# Fitting a nanobody to a mixed surface on holo-[acyl-carrier-protein] synthase

How do you cover a greasy patch of protein when charged side chains run right through it? Burying hydrocarbon is favorable, but stripping water from a charge is costly unless the binder supplies a partner. That is our problem on holo-[acyl-carrier-protein] synthase from Streptomycetaceae, where the site mixes aromatic rings, acids, bases and a loop containing prolines. Nothing here is measured in an experiment: structures and binding outcomes alike are computed.

Here is the target: MNQPLIGVDLVPLSRVDELLDPGIGPLLRKYLSPEELTVSRTPDGAPDQSRIAGRLAAKEAVFKLLGAVGRPVPWQGIEVLRGPGGRPGIRLSGRAAELARAAGLGPIDVSISHDAGFAIAVATSSSARSAPSLPAPSHPATSPDHSTSQQSATPKGMP

And here is our starting nanobody: QVQLQESGGGLVQPGGSLRLSCAASGLSIEFNYMSWYRQAPGKERELVATTAAISDSPQYADSVKGRFTISRDNAKNTVSLQMNSLKPEDTAVYYCNLVSVLSTDGRQYWGQGTQVTVSS

Predicted complex (target, then binder):
Amino acid sequence: MNQPLIGVDLVPLSRVDELLDPGIGPLLRKYLSPEELTVSRTPDGAPDQSRIAGRLAAKEAVFKLLGAVGRPVPWQGIEVLRGPGGRPGIRLSGRAAELARAAGLGPIDVSISHDAGFAIAVATSSSARSAPSLPAPSHPATSPDHSTSQQSATPKGMP
Amino acid sequence: QVQLQESGGGLVQPGGSLRLSCAASGLSIEFNYMSWYRQAPGKERELVATTAAISDSPQYADSVKGRFTISRDNAKNTVSLQMNSLKPEDTAVYYCNLVSVLSTDGRQYWGQGTQVTVSS
Repeated sequence: MNQPLIGVDLVPLSRVDELLDPGIGPLLRKYLSPEELTVSRTPDGAPDQSRIAGRLAAKEAVFKLLGAVGRPVPWQGIEVLRGPGGRPGIRLSGRAAELARAAGLGPIDVSISHDAGFAIAVATSSSARSAPSLPAPSHPATSPDHSTSQQSATPKGMP
Repeated sequence: QVQLQESGGGLVQPGGSLRLSCAASGLSIEFNYMSWYRQAPGKERELVATTAAISDSPQYADSVKGRFTISRDNAKNTVSLQMNSLKPEDTAVYYCNLVSVLSTDGRQYWGQGTQVTVSS
């Protein structure tokens, strides 16, 4: 089975307004995990439309990358969380993690951008990376480097 | 109880068009994955078209790109497949599928199918 190595999706910010009316409604809580909801707020605690749109776009992009279209894979198992330096990171659990392992995918990276009234997300397998990079030493950081280099995972099959 | 009912199949000449419709009851199609699959005699069921749960970003099998269009009408709780430039290779039973991505035990539902026959 060929699996796509790249997933892309776009979410209009106005779509998020529908999900937020009123506020964080029951429907949005079905897509986002409690941890995701926590990191999708403005500093004053209100729902952050832009961060929510970005997370939904990222979940869709990862879903496509996993080859999960048409499969009952809960989106709460595709978590978009805040990593070091505020970069988005993907955490897979349950059926999403099982699909990633079966497809032989390495860690998944995601990038999110916002413009023109929508969010775009691109998801790739980390198997496309050739080497880890060290973070720039702009702060006095003593934490271990997030430089886990991984073997290339080449998915087989028919995506 | 959730049910999906396809309609709009039939016999058509090559180059013709058909519009399939899938009416859902017992569950809203809004914010769920809606797909069309097909199964030709002696072949495995294959994905034809799907629409995303949140974005309007449909995906199509390579064999139907540019000829088929999936769309949804949330007010009527229906999903449709416009099929243009039909070929004999498109002959199959077409099935509607709903996949919920909203629960930890994920569910999916299938219609009973509608026959599409393309022959001269």

Numbering runs sequentially along each chain, without an antibody scheme.

Let's get our bearings. In the binder's CDR1, Phe31 lies against target Arg15, Leu19 and Leu27, while Tyr33 hydrogen-bonds to target Glu60. In CDR2, Ile54 nestles among target Val11, Tyr31 and Trp75, and Ser55 and Ser57 both hydrogen-bond to target Asp9. CDR3 follows the target loop around Pro72, and its Val101 pairs backbone to backbone with target Trp75.

Each trial edits the best design so far, which I'll call the current lead. Edits are always on the binder.

## The charged helices

We begin with Glu30Arg/Leu102Asp/Gln108Ser, a variant predicted to bind more avidly than the starting design. Look at the charges. Binder Glu30, in CDR1, sits close to target Glu18, acid against acid, and arginine turns that repulsion into a salt bridge. In CDR3, Leu102 rests on target Lys30 and Tyr31; aspartate gives up the tyrosine but stays against the lysine and pairs with its charge. Binder Gln108 only grazes target Gly70 and Pro72, and serine has no lasting contact.

Elsewhere, binder Asp56 gains a salt bridge to target Arg15, while binder Val101 leaves target Phe63. Better charge matching is a plausible explanation, though we can't divide the credit among the edits. All three go forward.

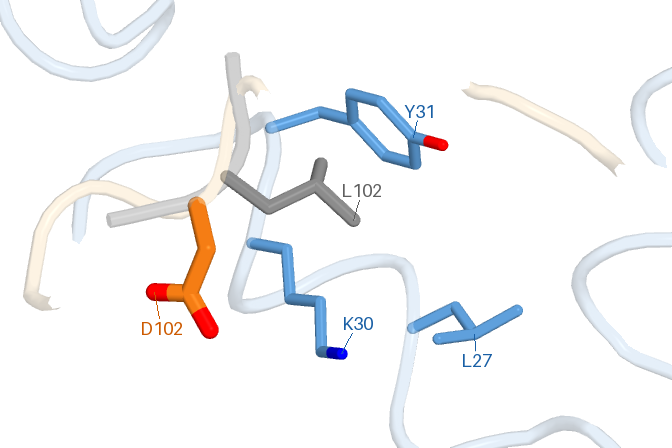
Leu102Asp beside target Leu27, Lys30 and Tyr31, with the old side chain in gray, the new one in orange and target residues in blue. Here and below, any dashes link polar atoms that lie close in one sampled model; the text counts only contacts that most of the models share.

## CDR2 and the target's strand

Next comes Ile54Asp. In silico, affinity falls sharply relative to the current lead. The isoleucine sits among target Val11, Tyr31, Leu56 and Trp75, with its backbone hydrogen-bonded to target Arg15. With aspartate, the binder cannot be placed reliably, so we have no new contacts to inspect. Presumably a carboxylate both forfeits the hydrophobic packing and resists burial. We keep isoleucine.

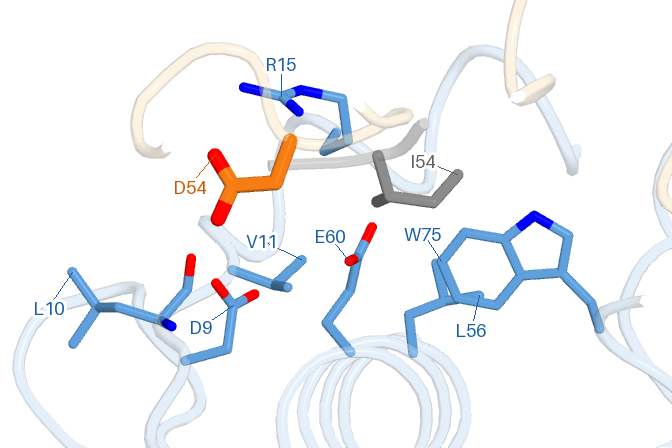
Ile54Asp among target residues including Val11, Arg15, Leu56 and Trp75.

Engineered into the current lead, Ala53Phe/Asp56Gly/Gln59Trp is predicted to loosen binding. Binder Ala53 touches target Trp75, whereas phenylalanine lies against target Arg15, Glu18 and Leu19. Glycine at 56 loses the salt bridge to Arg15, and tryptophan at 59 settles on target Val69, which glutamine only brushed.

The binder shifts. Its Ser55 gains a hydrogen bond to target Glu60, but its Tyr33 and Ala52 stop packing there, and its Ile54 leaves target Val11. The new rings may cost more in fit than they add in surface, although the lost salt bridge could matter too. None of these edits stays.

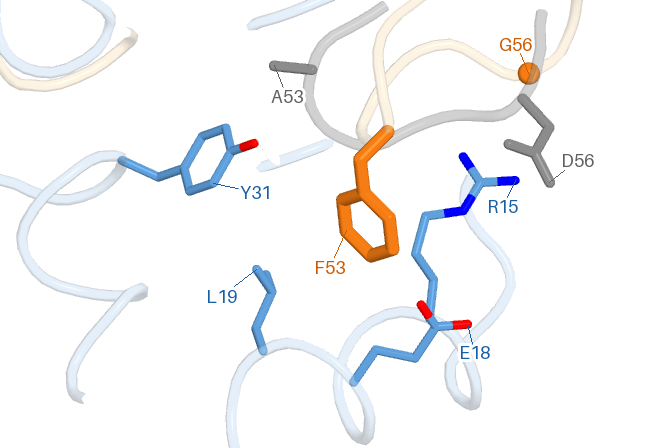
Ala53Phe/Asp56Gly near target Arg15, Glu18, Leu19 and Tyr31, with the old binder superimposed on the new pose.

Now Ser55Leu on the binder: predicted binding is far below the current lead's. Serine offers its hydroxyl to Asp9 on the target's strand, and the leucine variant has no dependable binding orientation. My reading is that leucine removes the acid's partner and pushes bulk into a polar spot. Serine stays.

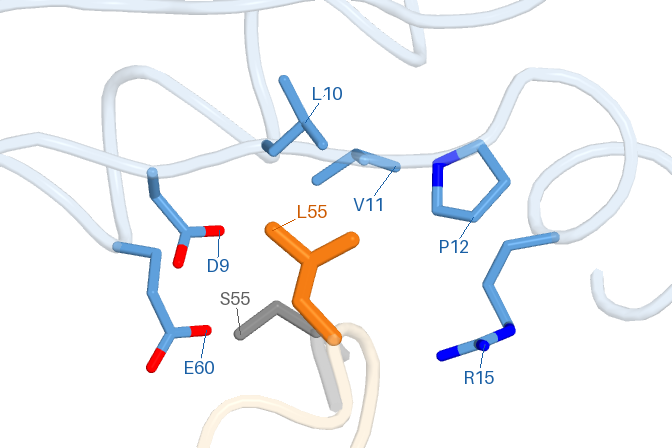
Ser55Leu, overlaid on the earlier design's pose, near target Asp9, Val11, Arg15 and Glu60.

## CDR3 and the proline loop

The Gly106Ala variant is expected to bind more avidly than the current lead. Glycine hardly reaches target Pro72, while alanine's methyl group meets both Pro72 and Pro74. Proline rings offer a nonpolar face, which should suit a small hydrocarbon.

The pose adjusts as well. Binder Val101 picks up target Phe63 and Val73, and binder Ser103 forms a backbone hydrogen bond with target Lys30. In exchange, binder Ala53 and Ile54 lose target Trp75 and Tyr31, respectively. The benefit may therefore involve the seating of the whole loop. Ala106 joins the current lead.

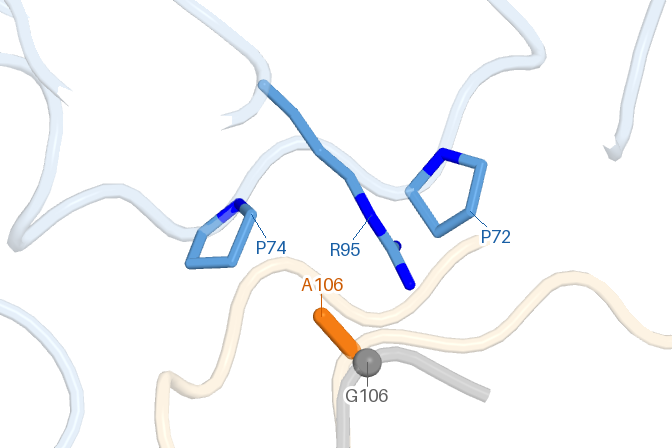
Gly106Ala with target Pro72, Pro74 and Arg95.

For Ser100Ala, computed affinity declines relative to the current lead. Direct contacts don't explain this well: serine merely skims target Pro72, and alanine has no stable partner. But the binder moves, its Val101 loses target Phe63 and Val73, and its Asp102 loses the salt bridge to target Lys30. Perhaps the hydroxyl helps hold CDR3 in shape. We retain it.

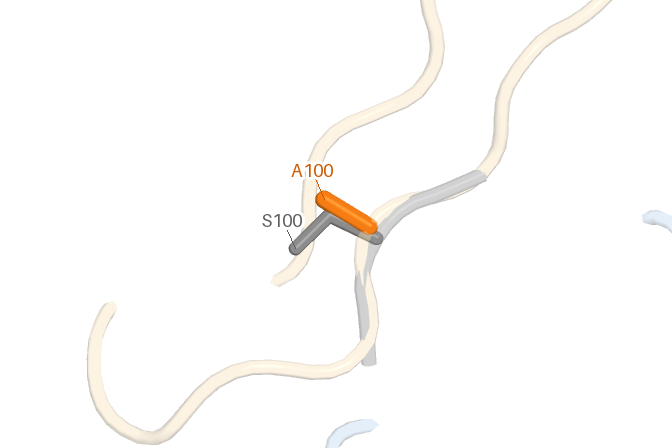
Ser100Ala, with the old binder superimposed on the new pose and no target residue near enough to draw.

Introducing Asp102Tyr/Ala106Gly/Ser108Gln into the current lead weakens modelled binding. Tyrosine lies on target Lys30 and Tyr31 but cannot form a salt bridge. Glycine surrenders the packing on both target prolines, and glutamine only grazes Pro72, where binder Ser108 has come to rest. Since we have seen Ala106 help by itself, its removal probably explains some of the loss. The current lead stands.

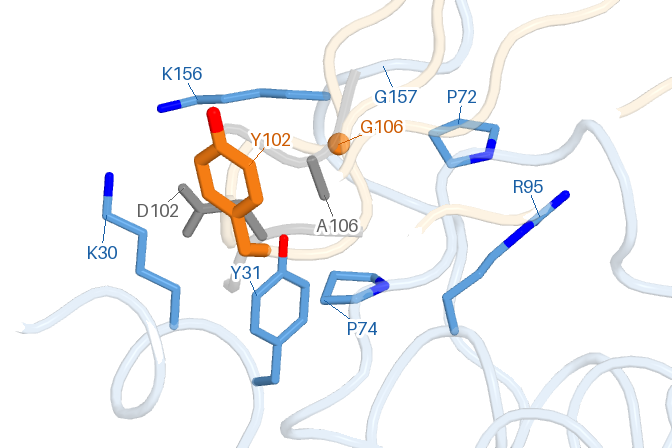
Asp102Tyr/Ala106Gly with target residues including Lys30, Tyr31, Pro72 and Pro74.

Take Ile54Glu/Ser100Phe/Ser103Gln: predicted binding is down steeply against the current lead. Beforehand, binder Ile54 contacts target Val11 and Trp75, binder Ser100 is almost clear of the target, and binder Ser103 hydrogen-bonds to target Lys30 and Gln76. Afterward, no trustworthy pose emerges. I suspect the acid at 54, given what aspartate does there alone, but either CDR3 edit could contribute. We discard all three.

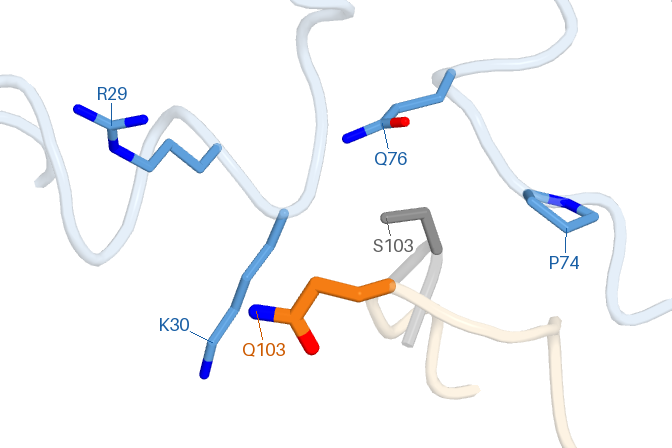
Ser103Gln, overlaid on the earlier design's pose, beside target Arg29, Lys30, Pro74 and Gln76.

The Ala106Val variant is predicted to bind less avidly than the current lead. Valine touches the same target residues, Pro72 and Pro74, so the contacts leave the drop unexplained. The pose does shift, and a side chain that branches right beside the backbone may be awkward here. Alanine remains.

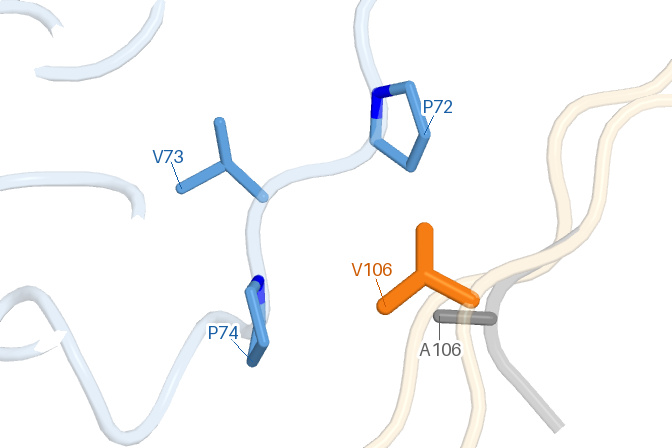
Ala106Val against target Pro72, Val73 and Pro74, with the old binder superimposed on the new pose.

With Ser103Arg, affinity in silico is on par with the current lead. Serine's hydrogen bonds to target Gln76 and, through its hydroxyl, to the backbone of target Lys30 disappear as the pose shifts. Arginine lies along both residues instead, and the backbone-to-backbone bond with Lys30 survives. It looks like an even trade, and we stay with serine.

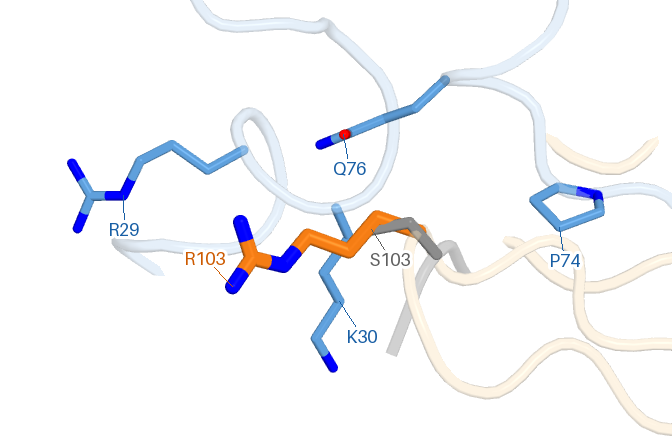
Ser103Arg beside target Arg29, Lys30, Pro74 and Gln76.

## Around target Arg15, Gly70 and Pro72

Built into the current lead, Ser35Met/Asp56Tyr/Gln59Tyr is expected to leave binding about the same. Methionine reaches target Gly70, where serine has no regular contact. Binder Asp56 by now only brushes target Arg15, and tyrosine rests against it, while tyrosine at 59 loses glutamine's faint contacts with target Lys64 and Val69.

As the pose moves, binder Ile54 swaps target Val11 for Leu56, binder Ser55 gains a backbone hydrogen bond to target Arg15, and binder Ala52 leaves target Glu60. Gains and losses appear to cancel, and the edits are not kept.

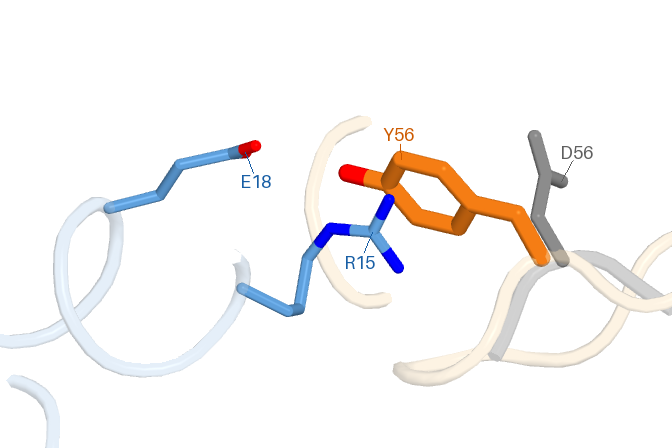
Asp56Tyr with target Arg15 and Glu18.

Then Ala106Leu: predicted binding is flat against the current lead. Leucine covers target Pro72 and Pro74 just as alanine does, while the binder shifts and its Val101 loses target Val73. Notice that size alone can't explain valine's result, because the larger leucine is tolerated. Its branch lies farther from the backbone, which may be easier to accommodate. We continue with alanine.

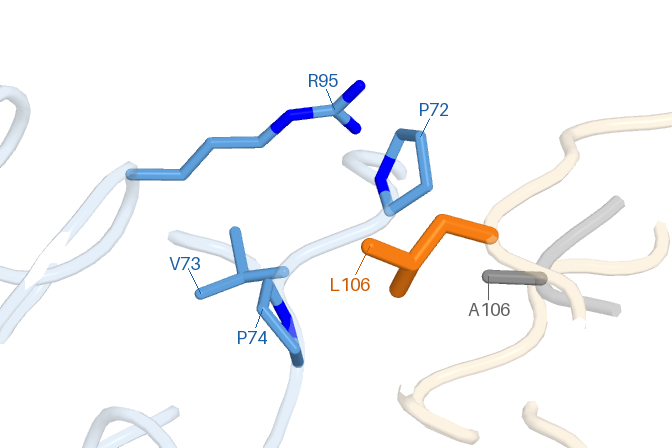
Ala106Leu with target Pro72, Val73, Pro74 and Arg95.

## CDR2 at target Glu60

The Ala52Gly variant, as modelled, binds more avidly than the current lead. Alanine presses against target Glu60, and glycine scarcely touches it. With the methyl gone, the binder resettles: its Ala53 makes a backbone hydrogen bond to Glu60 and regains target Trp75, and its Ile54 reaches target Leu56. I infer that extra room, or glycine's flexibility, lets the backbone approach the acid and give it a polar partner. Gly52 goes forward.

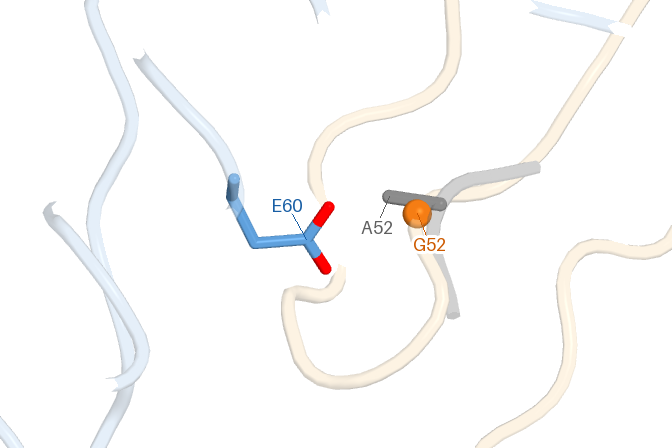
Ala52Gly beside target Glu60.

## From target Val69 to Trp75

For Val99Thr/Arg107Ala, both in CDR3, computed affinity improves over the current lead. Valine contacts target Gly70 and Pro72; threonine, similar in shape but more polar, also meets target Arg71. Position 107 only skims Pro72 with either side chain.

Around them, the binder's framework Tyr37 and its Ser108 gain hydrogen bonds to the backbones of target Val69 and Gly70, respectively. Binder Ile54 adds target Leu19, while binder Phe31 loses its packing on target Tyr31. Threonine may suit the loop's exposed backbone, or removing a positive charge in the neighborhood of Arg71 may help. We can't separate the two, and both edits stay.

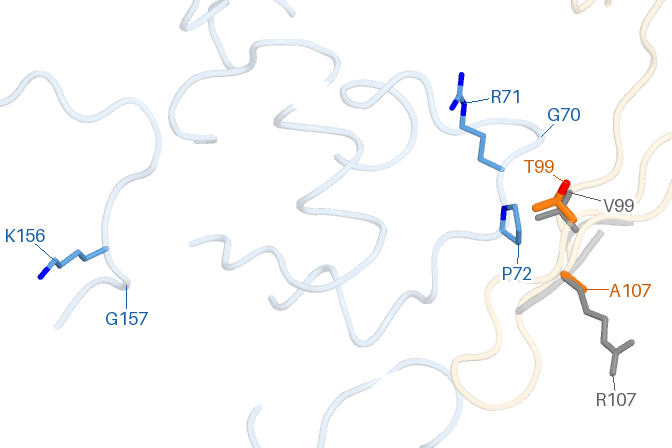
Val99Thr/Arg107Ala with target residues including Gly70, Arg71 and Pro72.

Engineered into the current lead, Ala53Val/Ser57Arg/Val101Met is predicted to loosen binding greatly. Valine at 53 keeps alanine's contacts with target Glu60 and Trp75. Arginine at 57 loses serine's hydrogen bond to target Asp9 and forms no salt bridge in its place, only grazing target Leu10 and Phe118. Methionine at 101 trades target Tyr31 for Pro72 and keeps valine's other contacts.

The pose shifts, and although binder Phe31 regains target Tyr31, binder Tyr37, Ile54 and Ser55 lose links to target Val69, Leu19 and Glu60, respectively. Larger side chains may be disturbing a close fit, but no single edit can be blamed. We keep none of them.

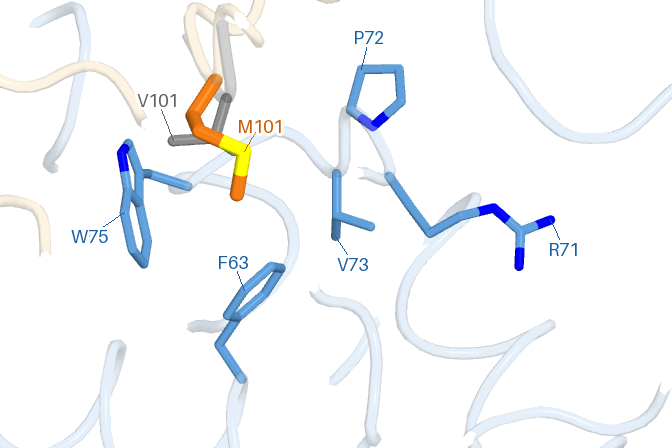
Val101Met among target Phe63, Arg71, Pro72, Val73 and Trp75, with the old binder superimposed on the new pose.

## The whole interface

The best design overall carries Glu30Arg/Ala52Gly/Val99Thr/Leu102Asp/Gly106Ala/Arg107Ala/Gln108Ser. It is predicted to bind far better than the start, and its interface is modelled with confidence.

Here is its sequence: QVQLQESGGGLVQPGGSLRLSCAASGLSIRFNYMSWYRQAPGKERELVATTGAISDSPQYADSVKGRFTISRDNAKNTVSLQMNSLKPEDTAVYYCNLTSVDSTDAASYWGQGTQVTVSS

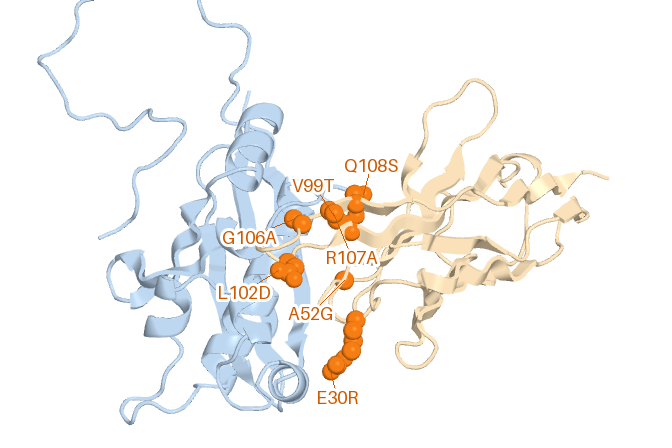
The whole final complex, with the target in pale blue, the binder in pale orange and side chains that differ from the start as orange spheres.

So what does this target want? The predictions favor a hydrophobic core, with binder Phe31 on target Leu19 and Leu27, and binder Tyr33, Ile54 and Val101 gathered around target Trp75. They favor polar partners for the nearby acids: small hydroxyls at binder 55 and 57 for target Asp9, and binder Tyr33 and the CDR2 backbone for target Glu60, apparently helped by glycine at 52.

On the helices, the favored design pairs opposite charges, setting binder Arg30, Asp56 and Asp102 against target Glu18, Arg15 and Lys30. Along the proline loop it uses compact side chains, binder Thr99, Ala106 and Ser108, and keeps Ser100 despite its scant contact. There is some latitude, since arginine at 103 and leucine at 106 are tolerated without predicted gain.

The predictions argue against an acid at binder position 54, leucine at 55, and glycine or valine at 106, and they suggest caution about adding bulk at several closely fitted positions at once. Above all, they favor side chains that leave room for their neighbors and the backbone to reach the target.